# Designing a nanobody against a YolD-like protein

The target is a YolD-like protein from Oenococcus, and the sequence used here may be just one domain of it. The site of interest spans a helix, the loop that follows it, and a strand and loop near the C-terminus.

Target sequence: MQNAIVNNQIINGKSFKKLLKNLKKIMPIEKKEQLDADTIIERLNLALSFDRPVKMQINCEAYSDRVMNFSGKLIQTNNGNLLIQSKNDLTKIHAAQIRHLKLIRE

Starting nanobody (VHH) sequence: EVQLVESGGGLVQPGRSLTLSCAASGFTVSSYIMGWYRQAPGKQRELVAAIDSGRTYYADSVKGRFTISRDNAKNSIYLQMNSLRPEDTALYYCARGSLEDVPDPDVWGQGTQVTVSS

All structures and binding effects described here come from computational prediction, and none has been measured. Residues are numbered sequentially along each chain, without an antibody numbering scheme. Each variant is made from, and compared with, the best design so far, called the incumbent.

## The CDR1 and CDR3 loops

Q: The starting nanobody has no reliably predicted position on the target, so its contacts are unknown. What does the CDR1 mutation I33L do?

A: By the model, this variant is less likely to bind. It also lacks a dependable placement, so contacts cannot explain the loss.

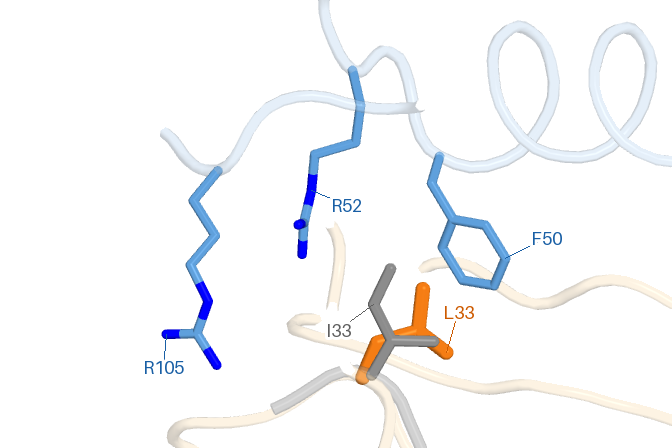
I33L near target F50, R52 and R105, with the old side chain gray, the new one orange and target residues blue, as in all close-ups. In every panel, a dashed line is a polar contact in that particular model; a bond that most other predictions lack is treated as absent in the text.

Q: G97D puts an acidic side chain at a CDR3 glycine with no known contacts. How does it compare with the start?

A: Predicted binding becomes less likely, and the complex remains unresolved. Losing glycine's flexibility may hinder the loop, but that is conjecture.

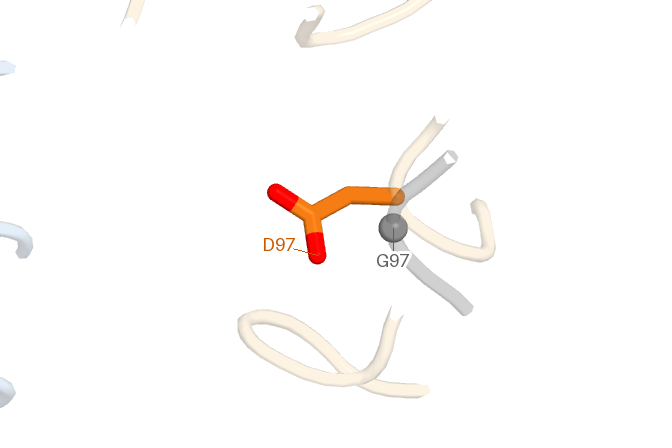
G97D, with no target residue near enough to be drawn.

Q: Y32H and I33F change neighboring CDR1 residues, again without known partners. What follows from the pair?

A: The model finds binding about as likely as before, and still cannot place the nanobody with confidence. The start remains the incumbent.

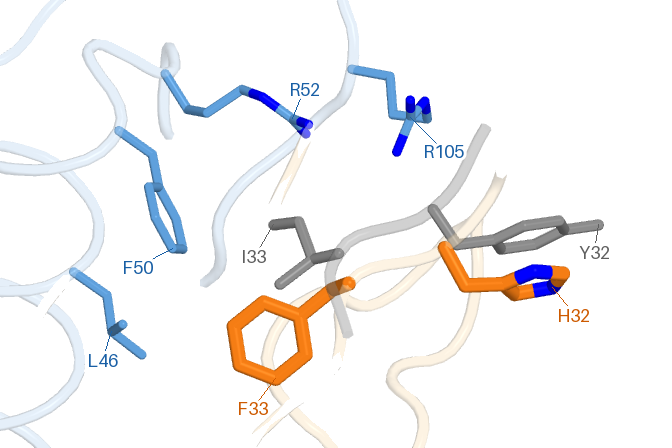
Y32H and I33F with target L46, F50, R52 and R105.

Q: V102L lengthens a hydrophobic CDR3 side chain whose contacts are undefined. Does one extra carbon matter?

A: This variant is more likely to bind, by the model, and becomes the incumbent. A well-defined complex appears, in which binder L102 rests against target R52 and L103 and forms a backbone-to-backbone hydrogen bond with the latter. Valine has the same backbone groups, so leucine's longer reach probably supplies the packing that seats the loop beside the target strand.

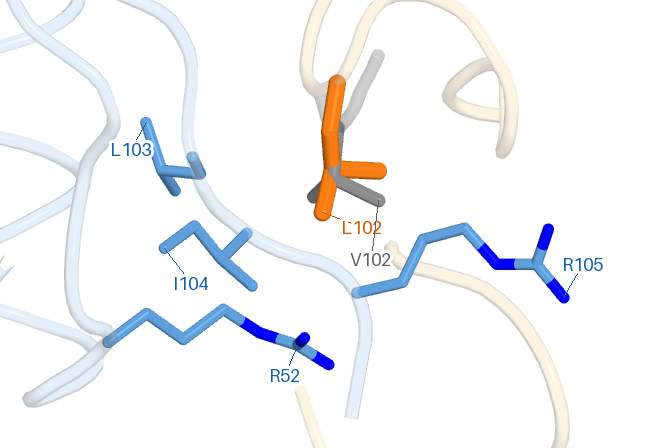
V102L with target R52, L103, I104 and R105.

## CDR2 and the end of the target helix

Q: Binder D52 lies against target F50 and forms a salt bridge with target R52. What is the effect of D52G?

A: Binding is far less likely in the prediction, and the defined pose disappears. Glycine offers neither charge nor side-chain packing, which suggests that one or both help anchor CDR2.

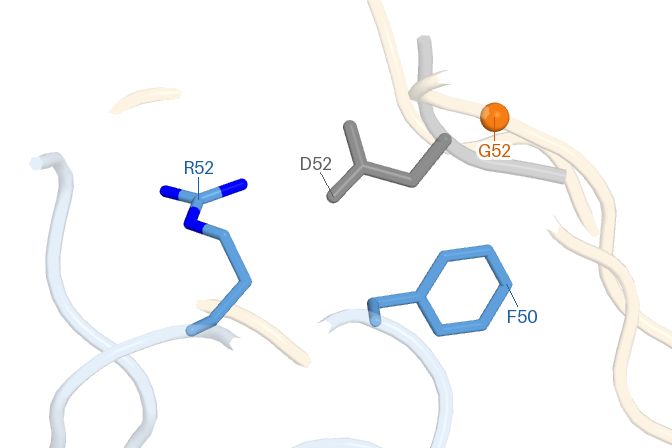
D52G with target F50 and R52.

Q: Binder S53 has no stable target contact, while binder R55 touches target F50 and pairs with the charge of target D51. How do S53G and R55K fare together?

A: The model rates the pair more likely to bind, and both mutations join the incumbent. G53 makes no lasting contact either, and K55 keeps both of arginine's interactions. The contacts do not explain the gain, and neither mutation can be credited alone.

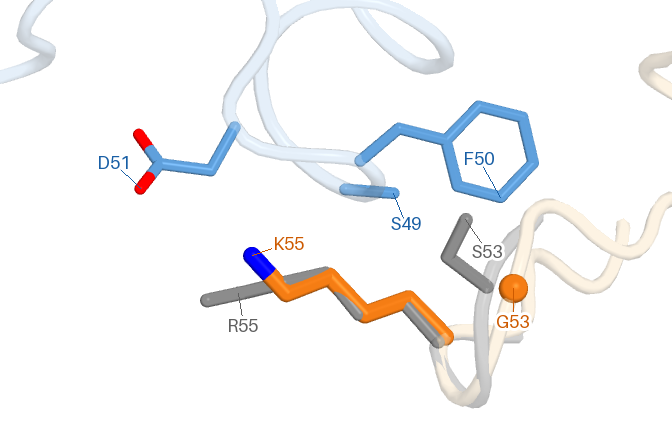
S53G and R55K with target S49, F50 and D51.

Q: D52Y puts an aromatic ring in place of the aspartate that meets target F50 and R52. What happens?

A: The variant is far less likely to bind, by the model, and has no reliable placement. Since both glycine and tyrosine fail here, the position probably needs a compact acid facing target R52.

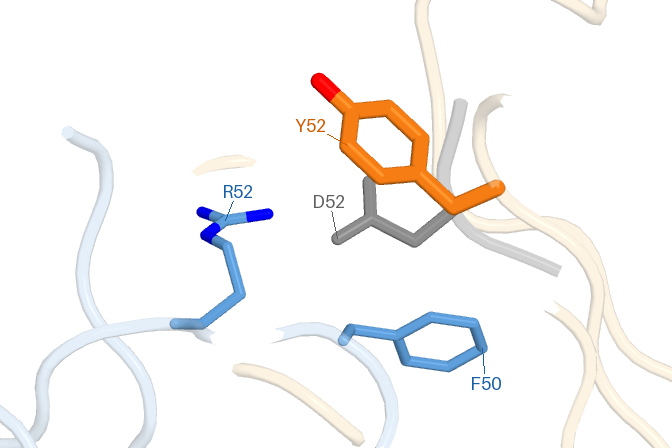
D52Y with target F50 and R52.

Q: Binder A50 sits against the ring of target F50. What does the extra hydrophobic bulk of A50V do?

A: It makes predicted binding far less likely, and no clear complex emerges. Alanine's methyl group may already fill the available space, leaving valine to crowd the ring.

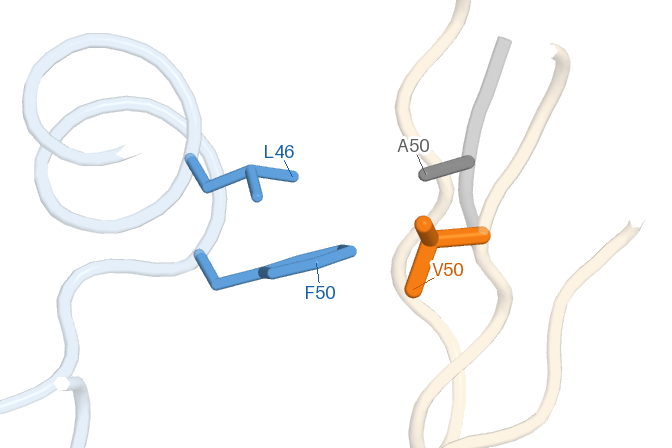
A50V with target L46 and F50.

Q: Binder Y57 lies along the target helix, touching N45, L46, S49 and F50. How does Y57R compare?

A: By the model, the chance of binding drops sharply, and the nanobody's position becomes uncertain. A flexible, charged arginine is probably a poor substitute for a flat ring over target L46 and F50.

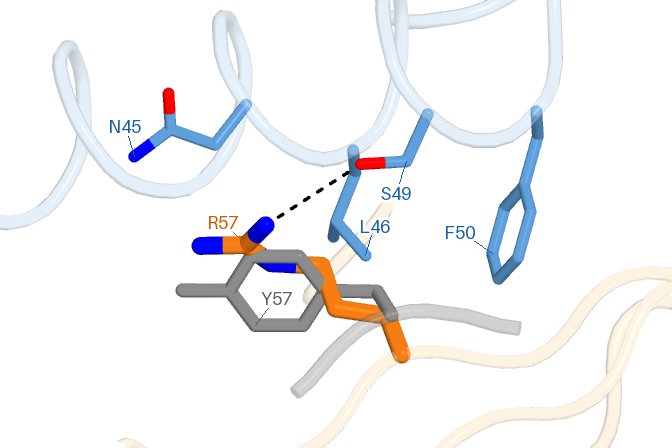
Y57R with target N45, L46, S49 and F50.

## Across the helix and the C-terminal strand

Q: Binder I51 in CDR2 only grazes target F50, and binder L99 in CDR3 leans on target R105. What comes of combining I51F and L99F?

A: Together they leave the nanobody less likely to bind in the model. F51 still only grazes target F50, and F99 keeps little contact with target R105. The salt bridge from binder K55 to target D51 is lost, as is the hydrogen bond from binder E100's backbone to target K102. The larger rings may shift both loops, though their effects cannot be separated.

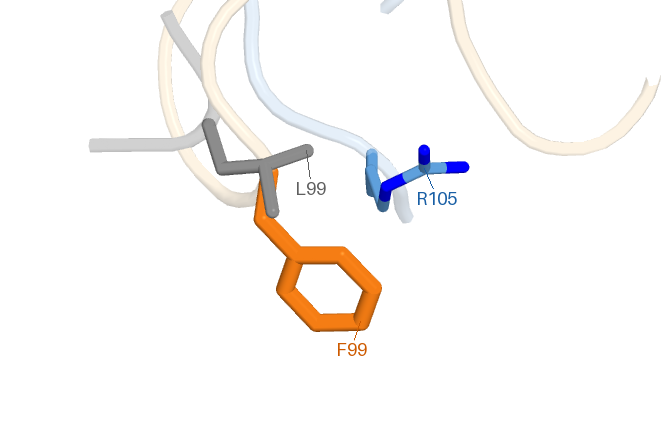
L99F with target R105.

Q: Y57T offers a small hydroxyl-bearing residue where tyrosine covers target N45, L46, S49 and F50. What is the result?

A: Modelled binding is far less likely, with no trustworthy pose. Neither threonine's hydroxyl nor arginine's length replaces tyrosine, which points to its broad ring as the useful feature.

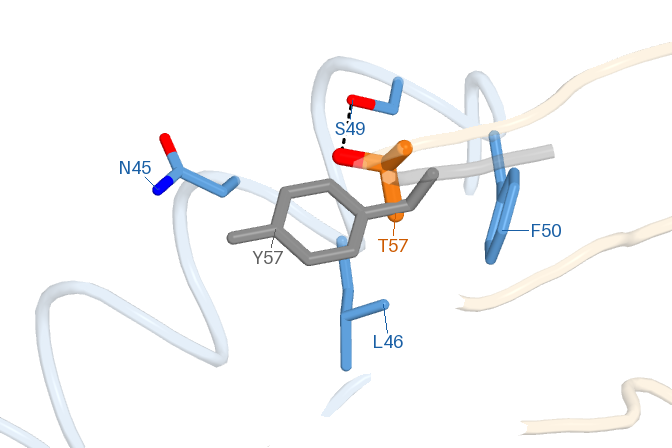
Y57T with target N45, L46, S49 and F50.

Q: Binder V29 in CDR1 has no consistent partner. In the incumbent, binder L102 touches target L103 and R105 and keeps its backbone bond to the strand. What do V29F and L102E do?

A: The model judges this variant less likely to bind. Neither new residue holds a target contact, although binder K55 gains a hydrogen bond to the backbone of target F50. Losing leucine's nonpolar packing is a plausible cause, but V29F may contribute.

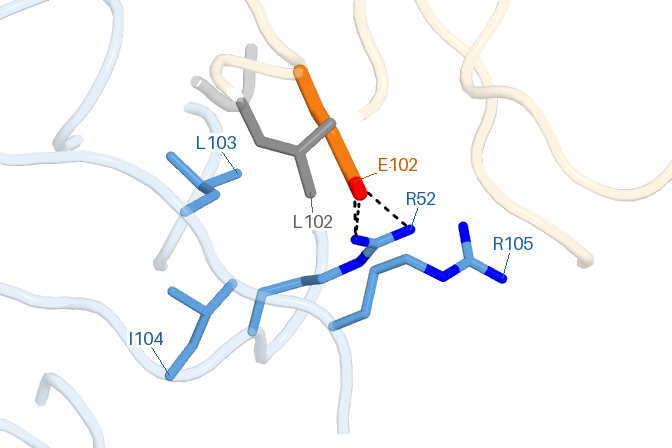
L102E with target R52, L103, I104 and R105.

Q: Binder D52 meets target F50 and R52, and binder L99 meets target R105. How do D52Y and L99F behave in combination?

A: The combination is far less likely to bind, by the model, and yields no settled complex. D52Y does this on its own, so it is probably enough to explain the result, and L99F provides no rescue.

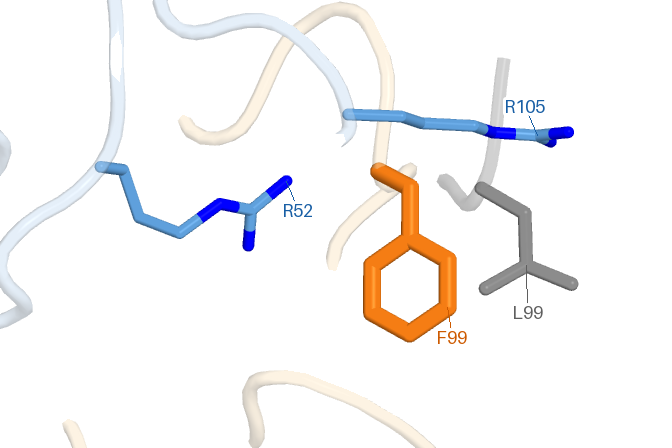
L99F with target R52 and R105, the old binder overlaid on the new pose.

Q: Binder E100 in CDR3 hydrogen-bonds through its backbone to target K102. What does the charge reversal E100K do?

A: The predicted likelihood of binding stays about the same, and the incumbent keeps E100. K100 only brushes target K102. Side-chain charge here seems to matter little in this pose, perhaps because the original bond uses the backbone.

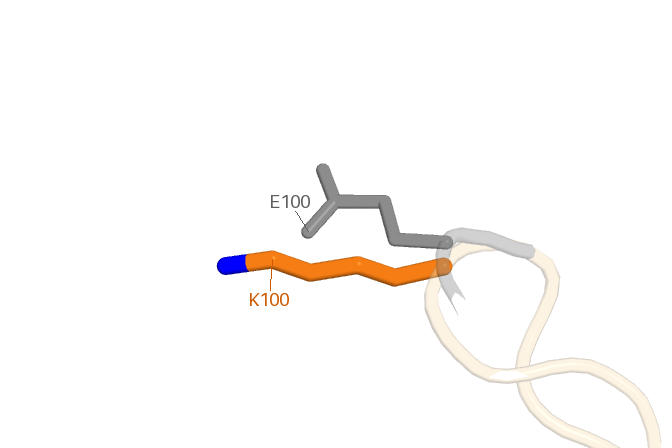
E100K, with no target residue close enough to appear.

Q: Binder K55 rests on target F50 and makes a salt bridge with target D51. What happens with K55V?

A: Binding becomes far less likely according to the model, which can no longer place the nanobody reliably. Valine is uncharged, and probably too short to cover target F50 as lysine and arginine do.

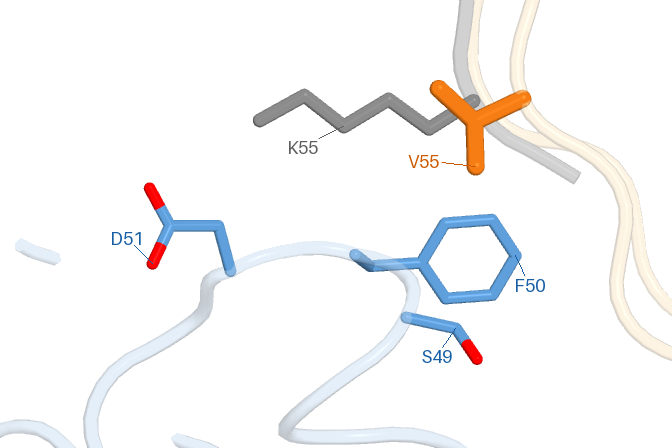
K55V with target S49, F50 and D51.

Q: The backbone of binder S31 in CDR1 hydrogen-bonds to target R105, while binder K55 engages target F50 and D51. How do S31T and K55Y fare?

A: This pair is less likely to bind, by the model. T31 has no persistent contact, Y55 touches target F50 and D51 without a salt bridge, and binder L102 gains contact with target R52. The loss is milder than with K55V, which suggests that reach matters at binder position 55, although S31T complicates the comparison.

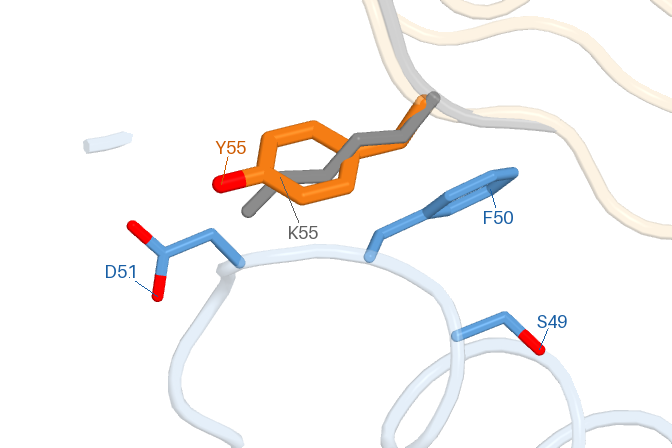
K55Y with target S49, F50 and D51.

Q: Binder P103 in CDR3 sits against R43 and L46 of the target helix. What does P103V do?

A: The model finds this variant far more likely to bind, and it becomes the incumbent. V103 touches target L46 and L103, spanning helix and strand. Binder E100 trades its backbone bond for a salt bridge with target K102, while binder D101 gains contact with that lysine and a hydrogen bond to the backbone of target L103. Binder K55 loses its salt bridge to target D51, and binder Y57 leaves target S49. Removing proline's backbone constraint probably lets CDR3 settle more closely along the strand, outweighing those losses.

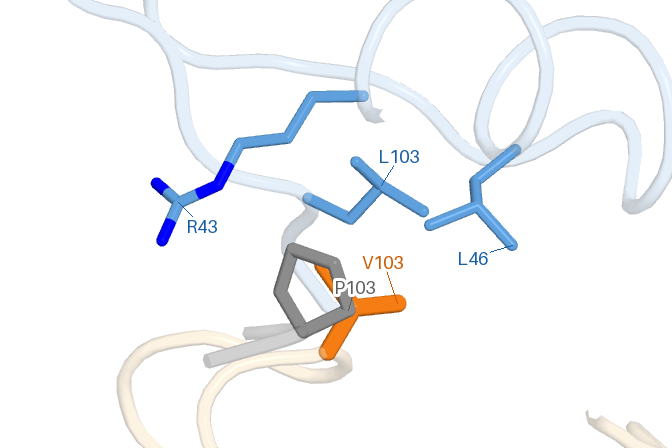
P103V with target R43, L46 and L103.

## The interface as a whole

The best design overall carries S53G, R55K, V102L and P103V. By the model, it is far more likely to bind than the start, and its interface is predicted with confidence.

Final nanobody sequence: EVQLVESGGGLVQPGRSLTLSCAASGFTVSSYIMGWYRQAPGKQRELVAAIDGGKTYYADSVKGRFTISRDNAKNSIYLQMNSLRPEDTALYYCARGSLEDLVDPDVWGQGTQVTVSS

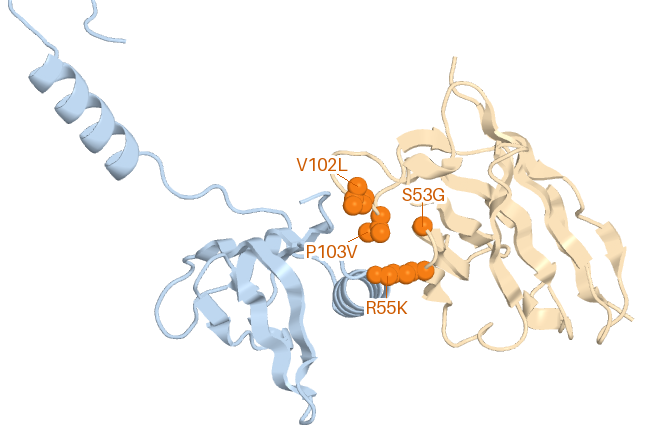
The whole final complex, with the target pale blue, the binder pale orange and side chains that differ from the start as orange spheres.

Along the target strand, the predictions favor hydrophobic side chains in CDR3 combined with hydrogen bonds to the target backbone. Leucine suits binder position 102, where it contacts target R52, L103, I104 and R105, and valine suits binder position 103 much better than proline. Binder L99 rests on target R105. Binder E100 and D101 form salt bridges with target K102 and R43, respectively, though no variant isolates the value of either bridge.

At the helix, the predictions favor a close fit around target F50, which binder I33, A50, D52, K55 and Y57 surround. On the binder, that means a small residue at 50, a compact acid at 52, a long side chain such as lysine at 55, and an aromatic ring at 57. The salt bridge from position 55 appears dispensable, since the best design lacks it. The predictions argue against adding bulk at binder position 50, removing the acid at 52, shortening 55, giving up the ring at 57 and, less certainly, placing an acid at 102.